Biochemist: The target is a PqqD family protein from Hypericibacter adhaerens: MFYRIPPNRVSHERLGDEVIIINLEKGAYYSGSGSAADLWTLLAAGASLDQLIDLLSRQYGLSAPEIRGDVERCIQSLIAADIIQPAGDGLSSAILVLPEAEERRWQAPGFDEYTDMWDLIKLDPIHDVDETGWPHAAPTAKL

The starting design is a 75-residue minibinder: SEEEKEAELERLRQEMQDNFLGMARFRRKNGFETMKRVAQAPDDDESLTEEDRKAKRNFQRFVRFDREYRAVAAQ

In silico complex, binder last:
């Protein structure tokens, strides 16, 4: 199974061990680090589900069965959030590489959702005193 | 025309994306409370660093382009 990122609705960038994903239609952005950032990097490069699992298992020194459930759950969360779409089996990936890292330790990949910038634009006009404040740095939701 | 409307929406979308990424980079590096303080600071606040001013410009531009996008989309 391959996946497609809607290019005119979703933007993303990797910043070290973290990836930021933006969905302008929802006024939301997402943050994932470590295994989530690596998963996204490979996915955005066009990896299939099997290629994702194979490369992540090798990079993290684990077997495919040890990580498959975590990877599949993360992918389903991204589909449910309309960040990616299934694209069938007829695609081929380009070059699948990850940036260098001193140590990779597996934790189940996940993305935190933030709407605080959007909430500020919509609900918090410029004030001399912050009546509602910006939302806390804590995520609005976990994916 | 519809062609001009779609071209303007695409331009505004790209501007929003670029400025939002700038804000996200700053927030990642400096934390949410710092981004909030910088966004709310007066334009002439001399305590702001050049990095702070860049993030403040990204925020102001994002807000402006978002409003323009919504206005054009509603036409």
């Amino acid at each position: 199974m391959f996946y497609r990122i809607p290019p005119n609705r979703v933007s993303h960038e990797r910043l070290g061990d973290e990836v930021i994903i933006i969905n302008l239609e929802k006024g939301a952005y997402y943050s994932g680090s470590g295994s989530a950032a690596d998963l996204w990097t490979l996915l955005a490069a066009g990896a299939s589900l099997d290629q994702l699992i194979d490369l992540l298992s090798r990079q993290y020194g684990l077997s495919a069965p040890e990580i498959r459930g975590d990877v599949e759950r993360c992918i389903q969360s991204l589909i449910a959030a309309d960040i990616i779409q299934p694209a069938g089996d007829g695609l081929s990936s380009a070059i699948l590489v990850l940036p260098e890292a001193e140590e990779r330790r597996w934790q189940a990949p996940g993305f935190d959702e933030y709407t605080d910038m959007w909430d500020l634009i919509k609900l918090d006009p410029i004030h001399d005193v912050d009546e509602t404040g910006w939302p806390h740095a804590a995520p609005t939701a976990k994916l | 025309s519809e062609e001009e409307k779609e071209a303007e929406l695409e331009r505004l979308r790209q501007e929003m994306q670029d400025n939002f990424l700038g804000m996200a980079r700053f927030r990642r590096k400096n934390g949410f409370e710092t981004m909030k303080r910088v966004a709310q600071a007066p334009d002439d606040d001399e305590s702001l660093t050049e990095e702070d001013r860049k993030a403040k410009r990204n925020f102001q531009r994002f807000v402006r382009f978002d409003r323009e996008y919504r206005a054009v989309a509603a036409q």

Where do they meet?

Structural biologist: The binder's first helix lies across target strands bearing Glu13, Glu18, Ile20, Ile22 and Tyr29. Its second and third helices meet the target's helical Asp116, Met117, Leu120 and Ile121. All structures and binding effects here are computed, with no experimental test.

Biochemist: What do F20D and K36F do to the binder?

Structural biologist: This mutant is far less likely to bind, by the model, and finds no reliable pose. Binder Phe20 normally rests against target Ile22, Tyr29 and Met117, a greasy patch that probably rejects a carboxylate. Lys36 only grazes target Asp130, but its replacement may contribute.

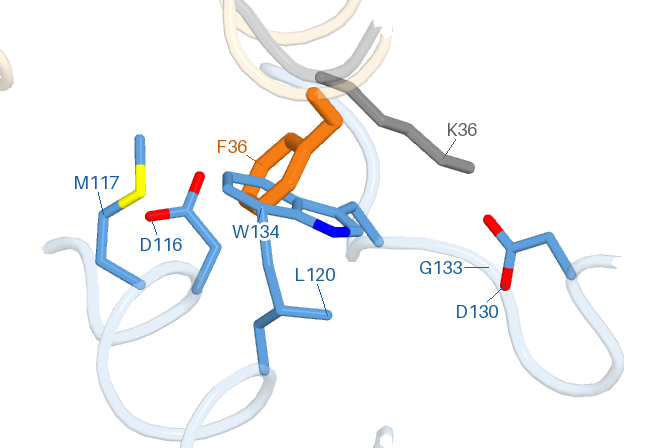
K36F near target Asp130 and Trp134, overlaid on the earlier pose, with the old side chain gray, the new orange and target residues blue. These views use one predicted model apiece and draw its polar contacts as dashes; the text counts only contacts that most of the models share.

Biochemist: And R25A, A39S and D66S?

Structural biologist: They score far below the start, again without a dependable pose. Of the original binder residues, only Arg25 has steady contacts, pairing with target Glu13 and touching Leu15, so its loss is the likeliest cause.

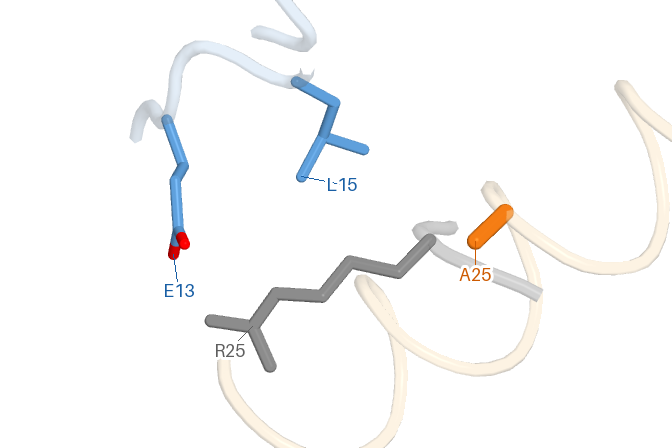
R25A beside target Glu13 and Leu15.

Biochemist: What about R28K, F32Y and Q40E?

Structural biologist: The mutant scores about level and is set aside. In a shifted pose, binder Lys28 preserves the salt bridge to target Glu18, while Tyr32 trades target Trp134 and His136 for Leu120. Glu40 makes no lasting contact.

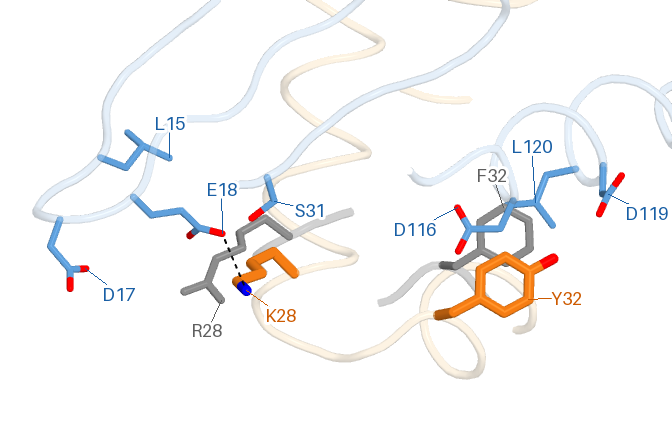
F32Y and R28K near target Glu18, Asp116 and Leu120.

Biochemist: Q17M with R27K?

Structural biologist: The pair outperforms the start in silico, becoming the best design so far. Binder Met17 gives up a hydrogen bond to target Ser11 but still lies against it. Lys27 keeps arginine's links to target Tyr29, Asp116 and Met117, and binder Arg13 now reaches target Leu24. Neither replacement can be credited alone.

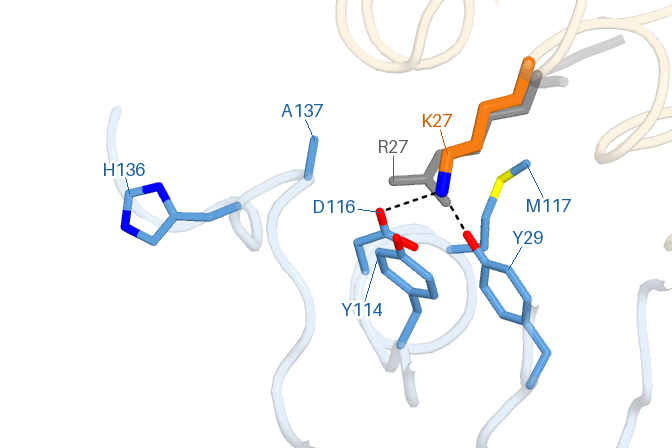
R27K beside target Tyr29, Asp116 and Met117.

Biochemist: Building on that, R13F?

Structural biologist: It is computed to be unfavorable. Binder Arg13 lies along target Asn8 and hydrogen-bonds to its backbone, whereas phenylalanine retains only target Leu24. A flexible polar chain seems to suit that loop better.

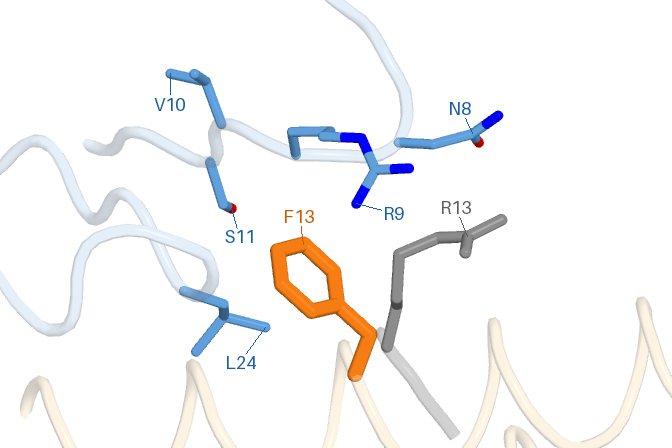
R13F near target Asn8 and Leu24.

Biochemist: L21Y?

Structural biologist: It underperforms in silico. Binder Leu21 leans on target Glu13, and tyrosine adds a hydrogen bond there, but binder Arg25 loses target Leu15. The ring may fit less neatly.

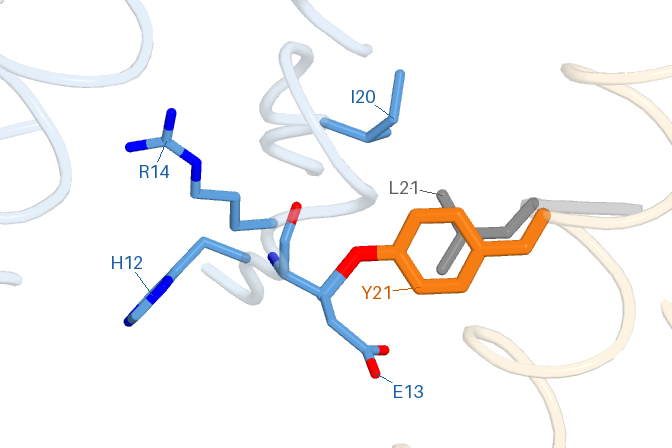
L21Y beside target His12 and Glu13, with the old binder overlaid on the new pose.

Biochemist: How about K27E, F59Y and R67K?

Structural biologist: Together they are predicted to stabilize the complex greatly, giving a new best design so far. The pose shifts, binder Tyr59 hydrogen-bonds to target Leu120's backbone, and Lys67 forms a salt bridge with target Asp124. Glu27 keeps the bond to target Tyr29 but puts negative charge beside Asp116, so the gain may come despite it.

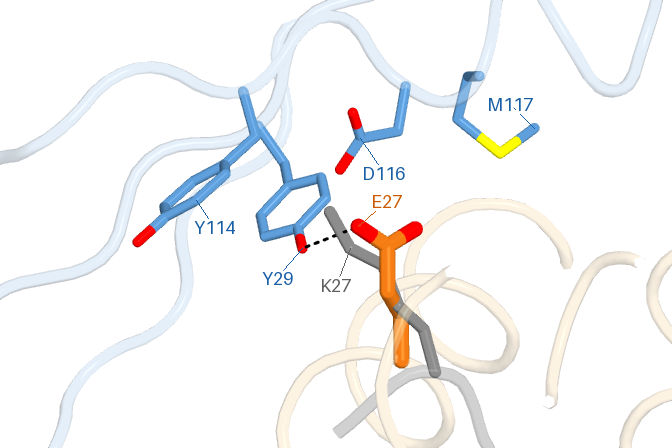
K27E beside target Tyr29 and Asp116.

Biochemist: K54E and R70Q?

Structural biologist: This mutant scores far below the best design so far. Binder position 54 has no steady partner either way, while Gln70 loses arginine's hydrogen bond to target Asp128's backbone. That loss, or the more negative overall charge, could be responsible.

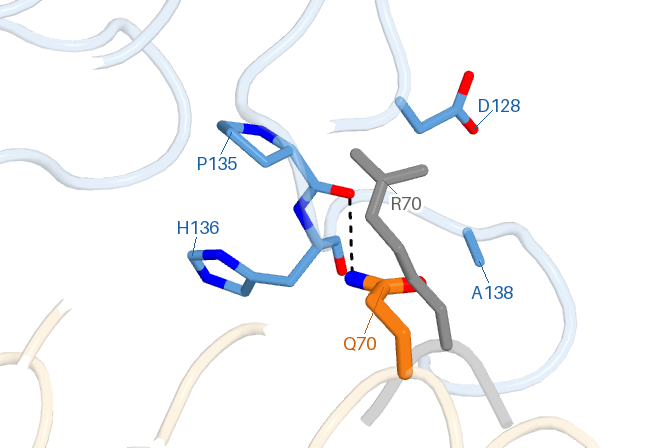
R70Q near target Asp128.

Biochemist: V63L with D66A?

Structural biologist: The pair is computed to be strongly unfavorable. Binder Val63 sits against target Asp124, which leucine merely brushes, and Ala66 loses a faint touch on target His127. These small changes hardly explain the drop.

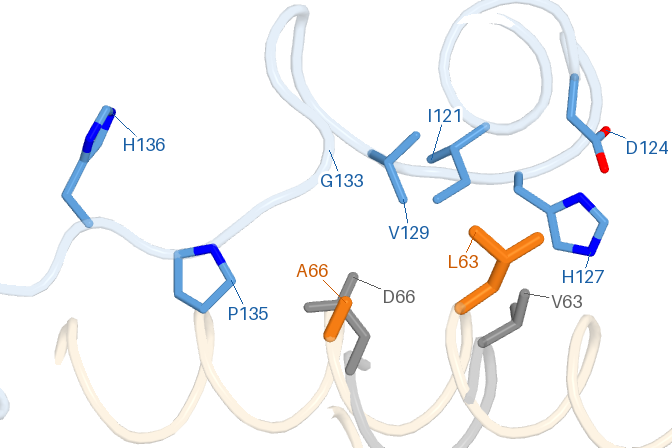
V63L and D66A near target Ile121, Asp124 and His127.

Biochemist: Q14E and L21A?

Structural biologist: Binding becomes much less likely, by the model. Binder Leu21 now nestles among target His12, Glu13, Ile20 and Ile22, a space alanine probably leaves underfilled. Glu14 also loses a glancing contact with target Pro7.

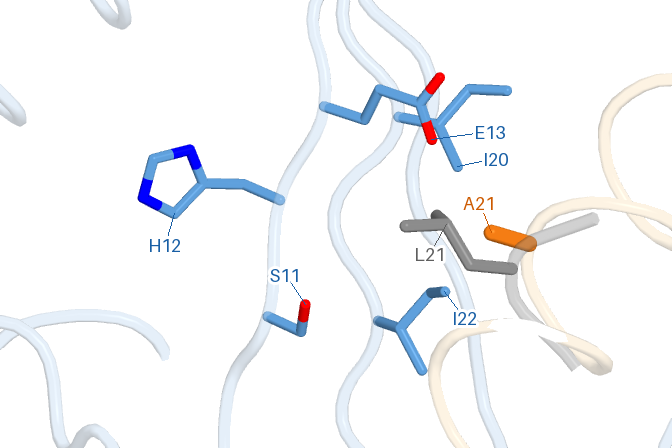
L21A among target His12, Glu13, Ile20 and Ile22.

Biochemist: R13S plus R28N?

Structural biologist: They underperform badly in silico, and the pose moves. Binder Arg28 pairs with target Glu18, hydrogen-bonds to Tyr114 and lies across Ile20, Tyr29 and Ser31; asparagine scarcely reaches Glu18. Ser13 loses the bond to target Asn8. Both side chains look too short.

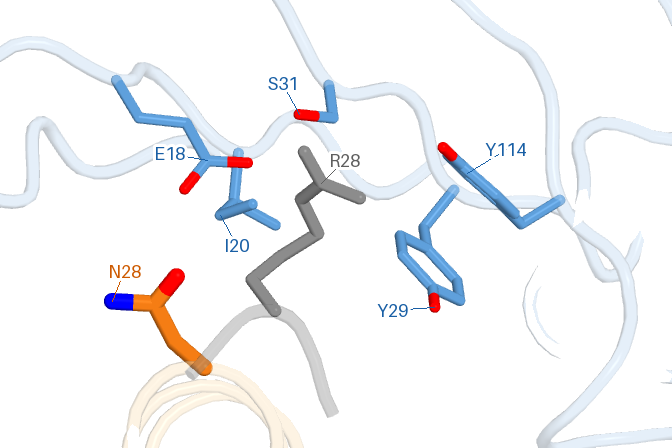
R28N near target Glu18, Tyr29 and Tyr114.

Biochemist: E10Q, F20S and R28L?

Structural biologist: The combination is predicted to destabilize the complex severely. Binder Ser20 surrenders phenylalanine's broad nonpolar contact, and Leu28 still touches target Ile20 and Tyr114 but cannot pair with Glu18. Position 10 is peripheral, so the other replacements probably matter more.

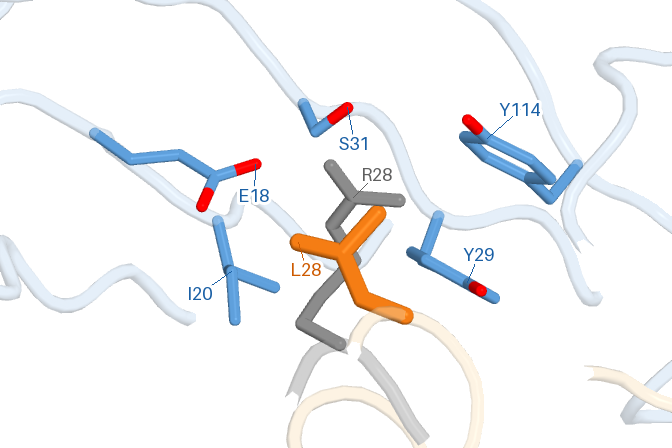
R28L near target Glu18, Ile20 and Tyr114.

Biochemist: What does E27A do?

Structural biologist: It scores above the best design so far and takes its place. Alanine forfeits the hydrogen bond to target Tyr29 but removes the charge beside Asp116, and binder Phe32 and Met35 settle against target Met117. Relief of repulsion plausibly outweighs that bond and the one binder Arg13 loses to target Asn8.

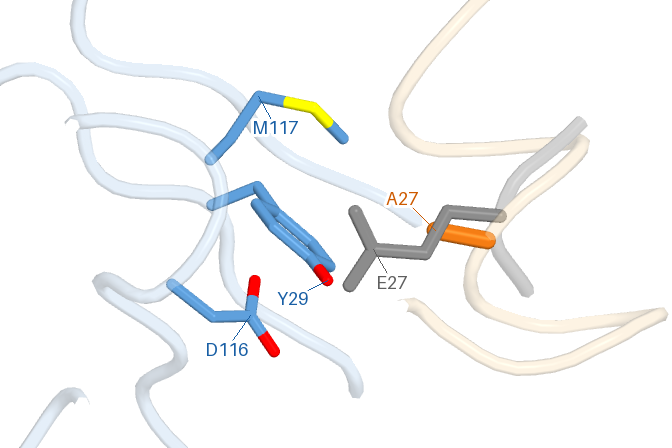
E27A beside target Tyr29, Asp116 and Met117.

Biochemist: L21S?

Structural biologist: This is computed to be highly unfavorable. The binder adopts a different pose, with serine hydrogen-bonding to target Glu13 but abandoning leucine's contacts with Ile20 and Ile22. As with tyrosine, a polar bond seems a poor substitute for leucine's fit.

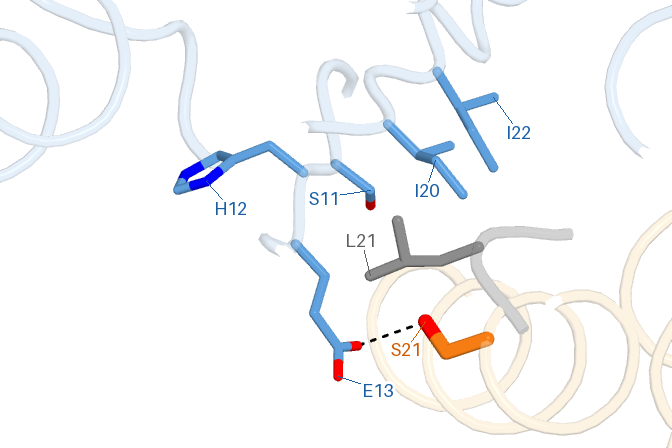
L21S near target Glu13, Ile20 and Ile22.

Biochemist: K36I?

Structural biologist: It scores far below the best design so far. Either side chain only skims target Leu120, with isoleucine also grazing Trp134, so local contacts offer little explanation. Farther away, the binder's first helix loses contacts around target Pro7 and Asn8.

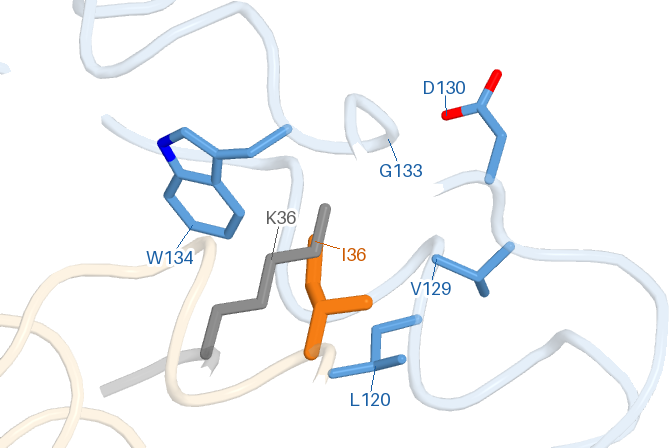
K36I near target Leu120 and Trp134.

Biochemist: E10T, M17Y and F62Q?

Structural biologist: The mutant is much less likely to bind, by the model. Binder Tyr17 hydrogen-bonds to target Arg9's backbone but loses methionine's contacts with Asn8 and Val10. Gln62 keeps target Ile121 but loses Leu24, and Thr10 has no steady partner. The blame cannot be divided.

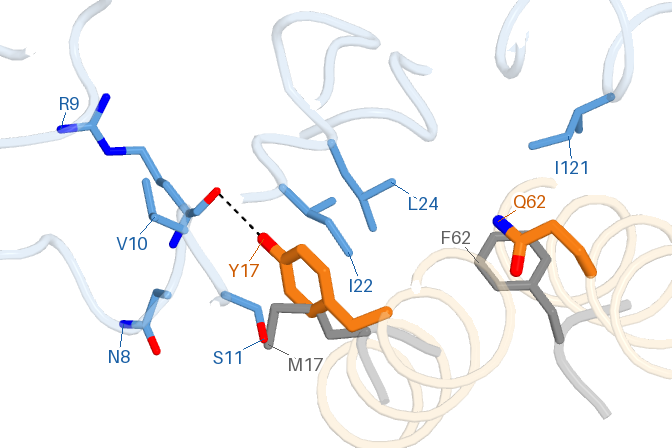
M17Y and F62Q near target Arg9, Leu24 and Ile121.

Biochemist: R13E?

Structural biologist: It is predicted to destabilize the complex sharply. Binder Glu13 gains a salt bridge to target Arg9 but leaves Asn8, and binder Gln14 loses its hydrogen bond to target Pro7. The new pairing may disturb how the helix meets this loop.

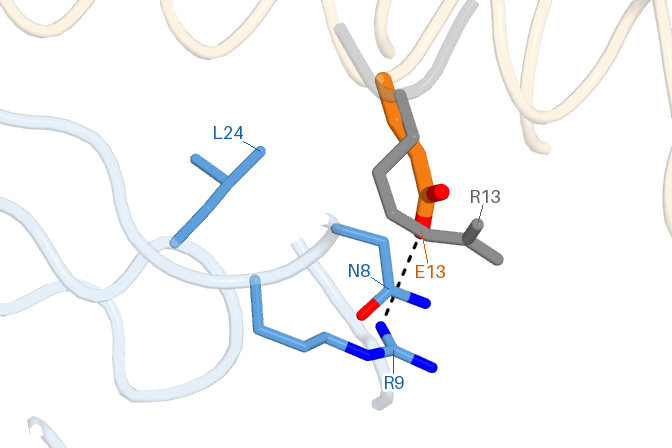
R13E near target Asn8 and Arg9.

Biochemist: A24I with Y59E?

Structural biologist: They underperform heavily in silico. Binder Ile24 touches target Tyr29 as alanine does, but the pose shifts, and Glu59 loses tyrosine's contact with target Leu120. Crowding at 24 or charge at 59 could explain it.

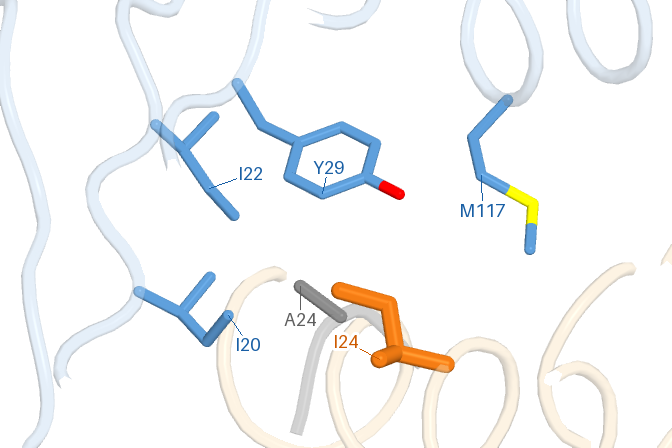
A24I beside target Ile20, Ile22 and Tyr29.

Biochemist: Which design is best overall?

Structural biologist: The E27A mutant, which differs from the start by Q17M, R27A, F59Y and R67K. It scores far above the start, with a confidently predicted interface.

Its sequence is: SEEEKEAELERLRQEMMDNFLGMARFARKNGFETMKRVAQAPDDDESLTEEDRKAKRNYQRFVRFDKEYRAVAAQ

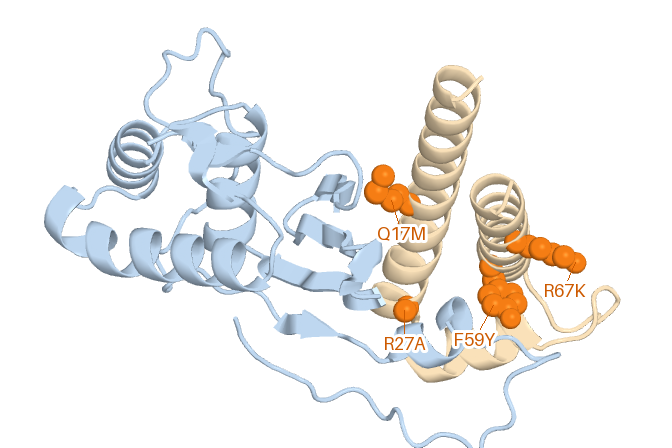
The final complex, with the target pale blue, the binder pale orange and changed side chains as orange spheres.

Biochemist: So what does this target want?

Structural biologist: The predictions favor a nonpolar center: binder Phe20 against target Ile22, Tyr29 and Met117, Leu21 against target Ile20 and Ile22, and Met17 along target Asn8 to Val10. Aromatics at binder positions 32, 59 and 62 cover target Leu120 and Ile121. Around these, long basic side chains are favored, with binder Arg13 at target Asn8, Arg25 at Glu13 and Arg28 at Glu18. Small residues suit binder position 27 and perhaps 24.

The predictions discourage small or polar residues at binder positions 20 and 21, tyrosine at 21, shortening those arginines, and acids at 13 or facing target Asp116. They also favor keeping binder Lys36, for unclear reasons. Much of this rests on combined replacements, so the evidence is clearest at positions 13, 21, 27 and 36.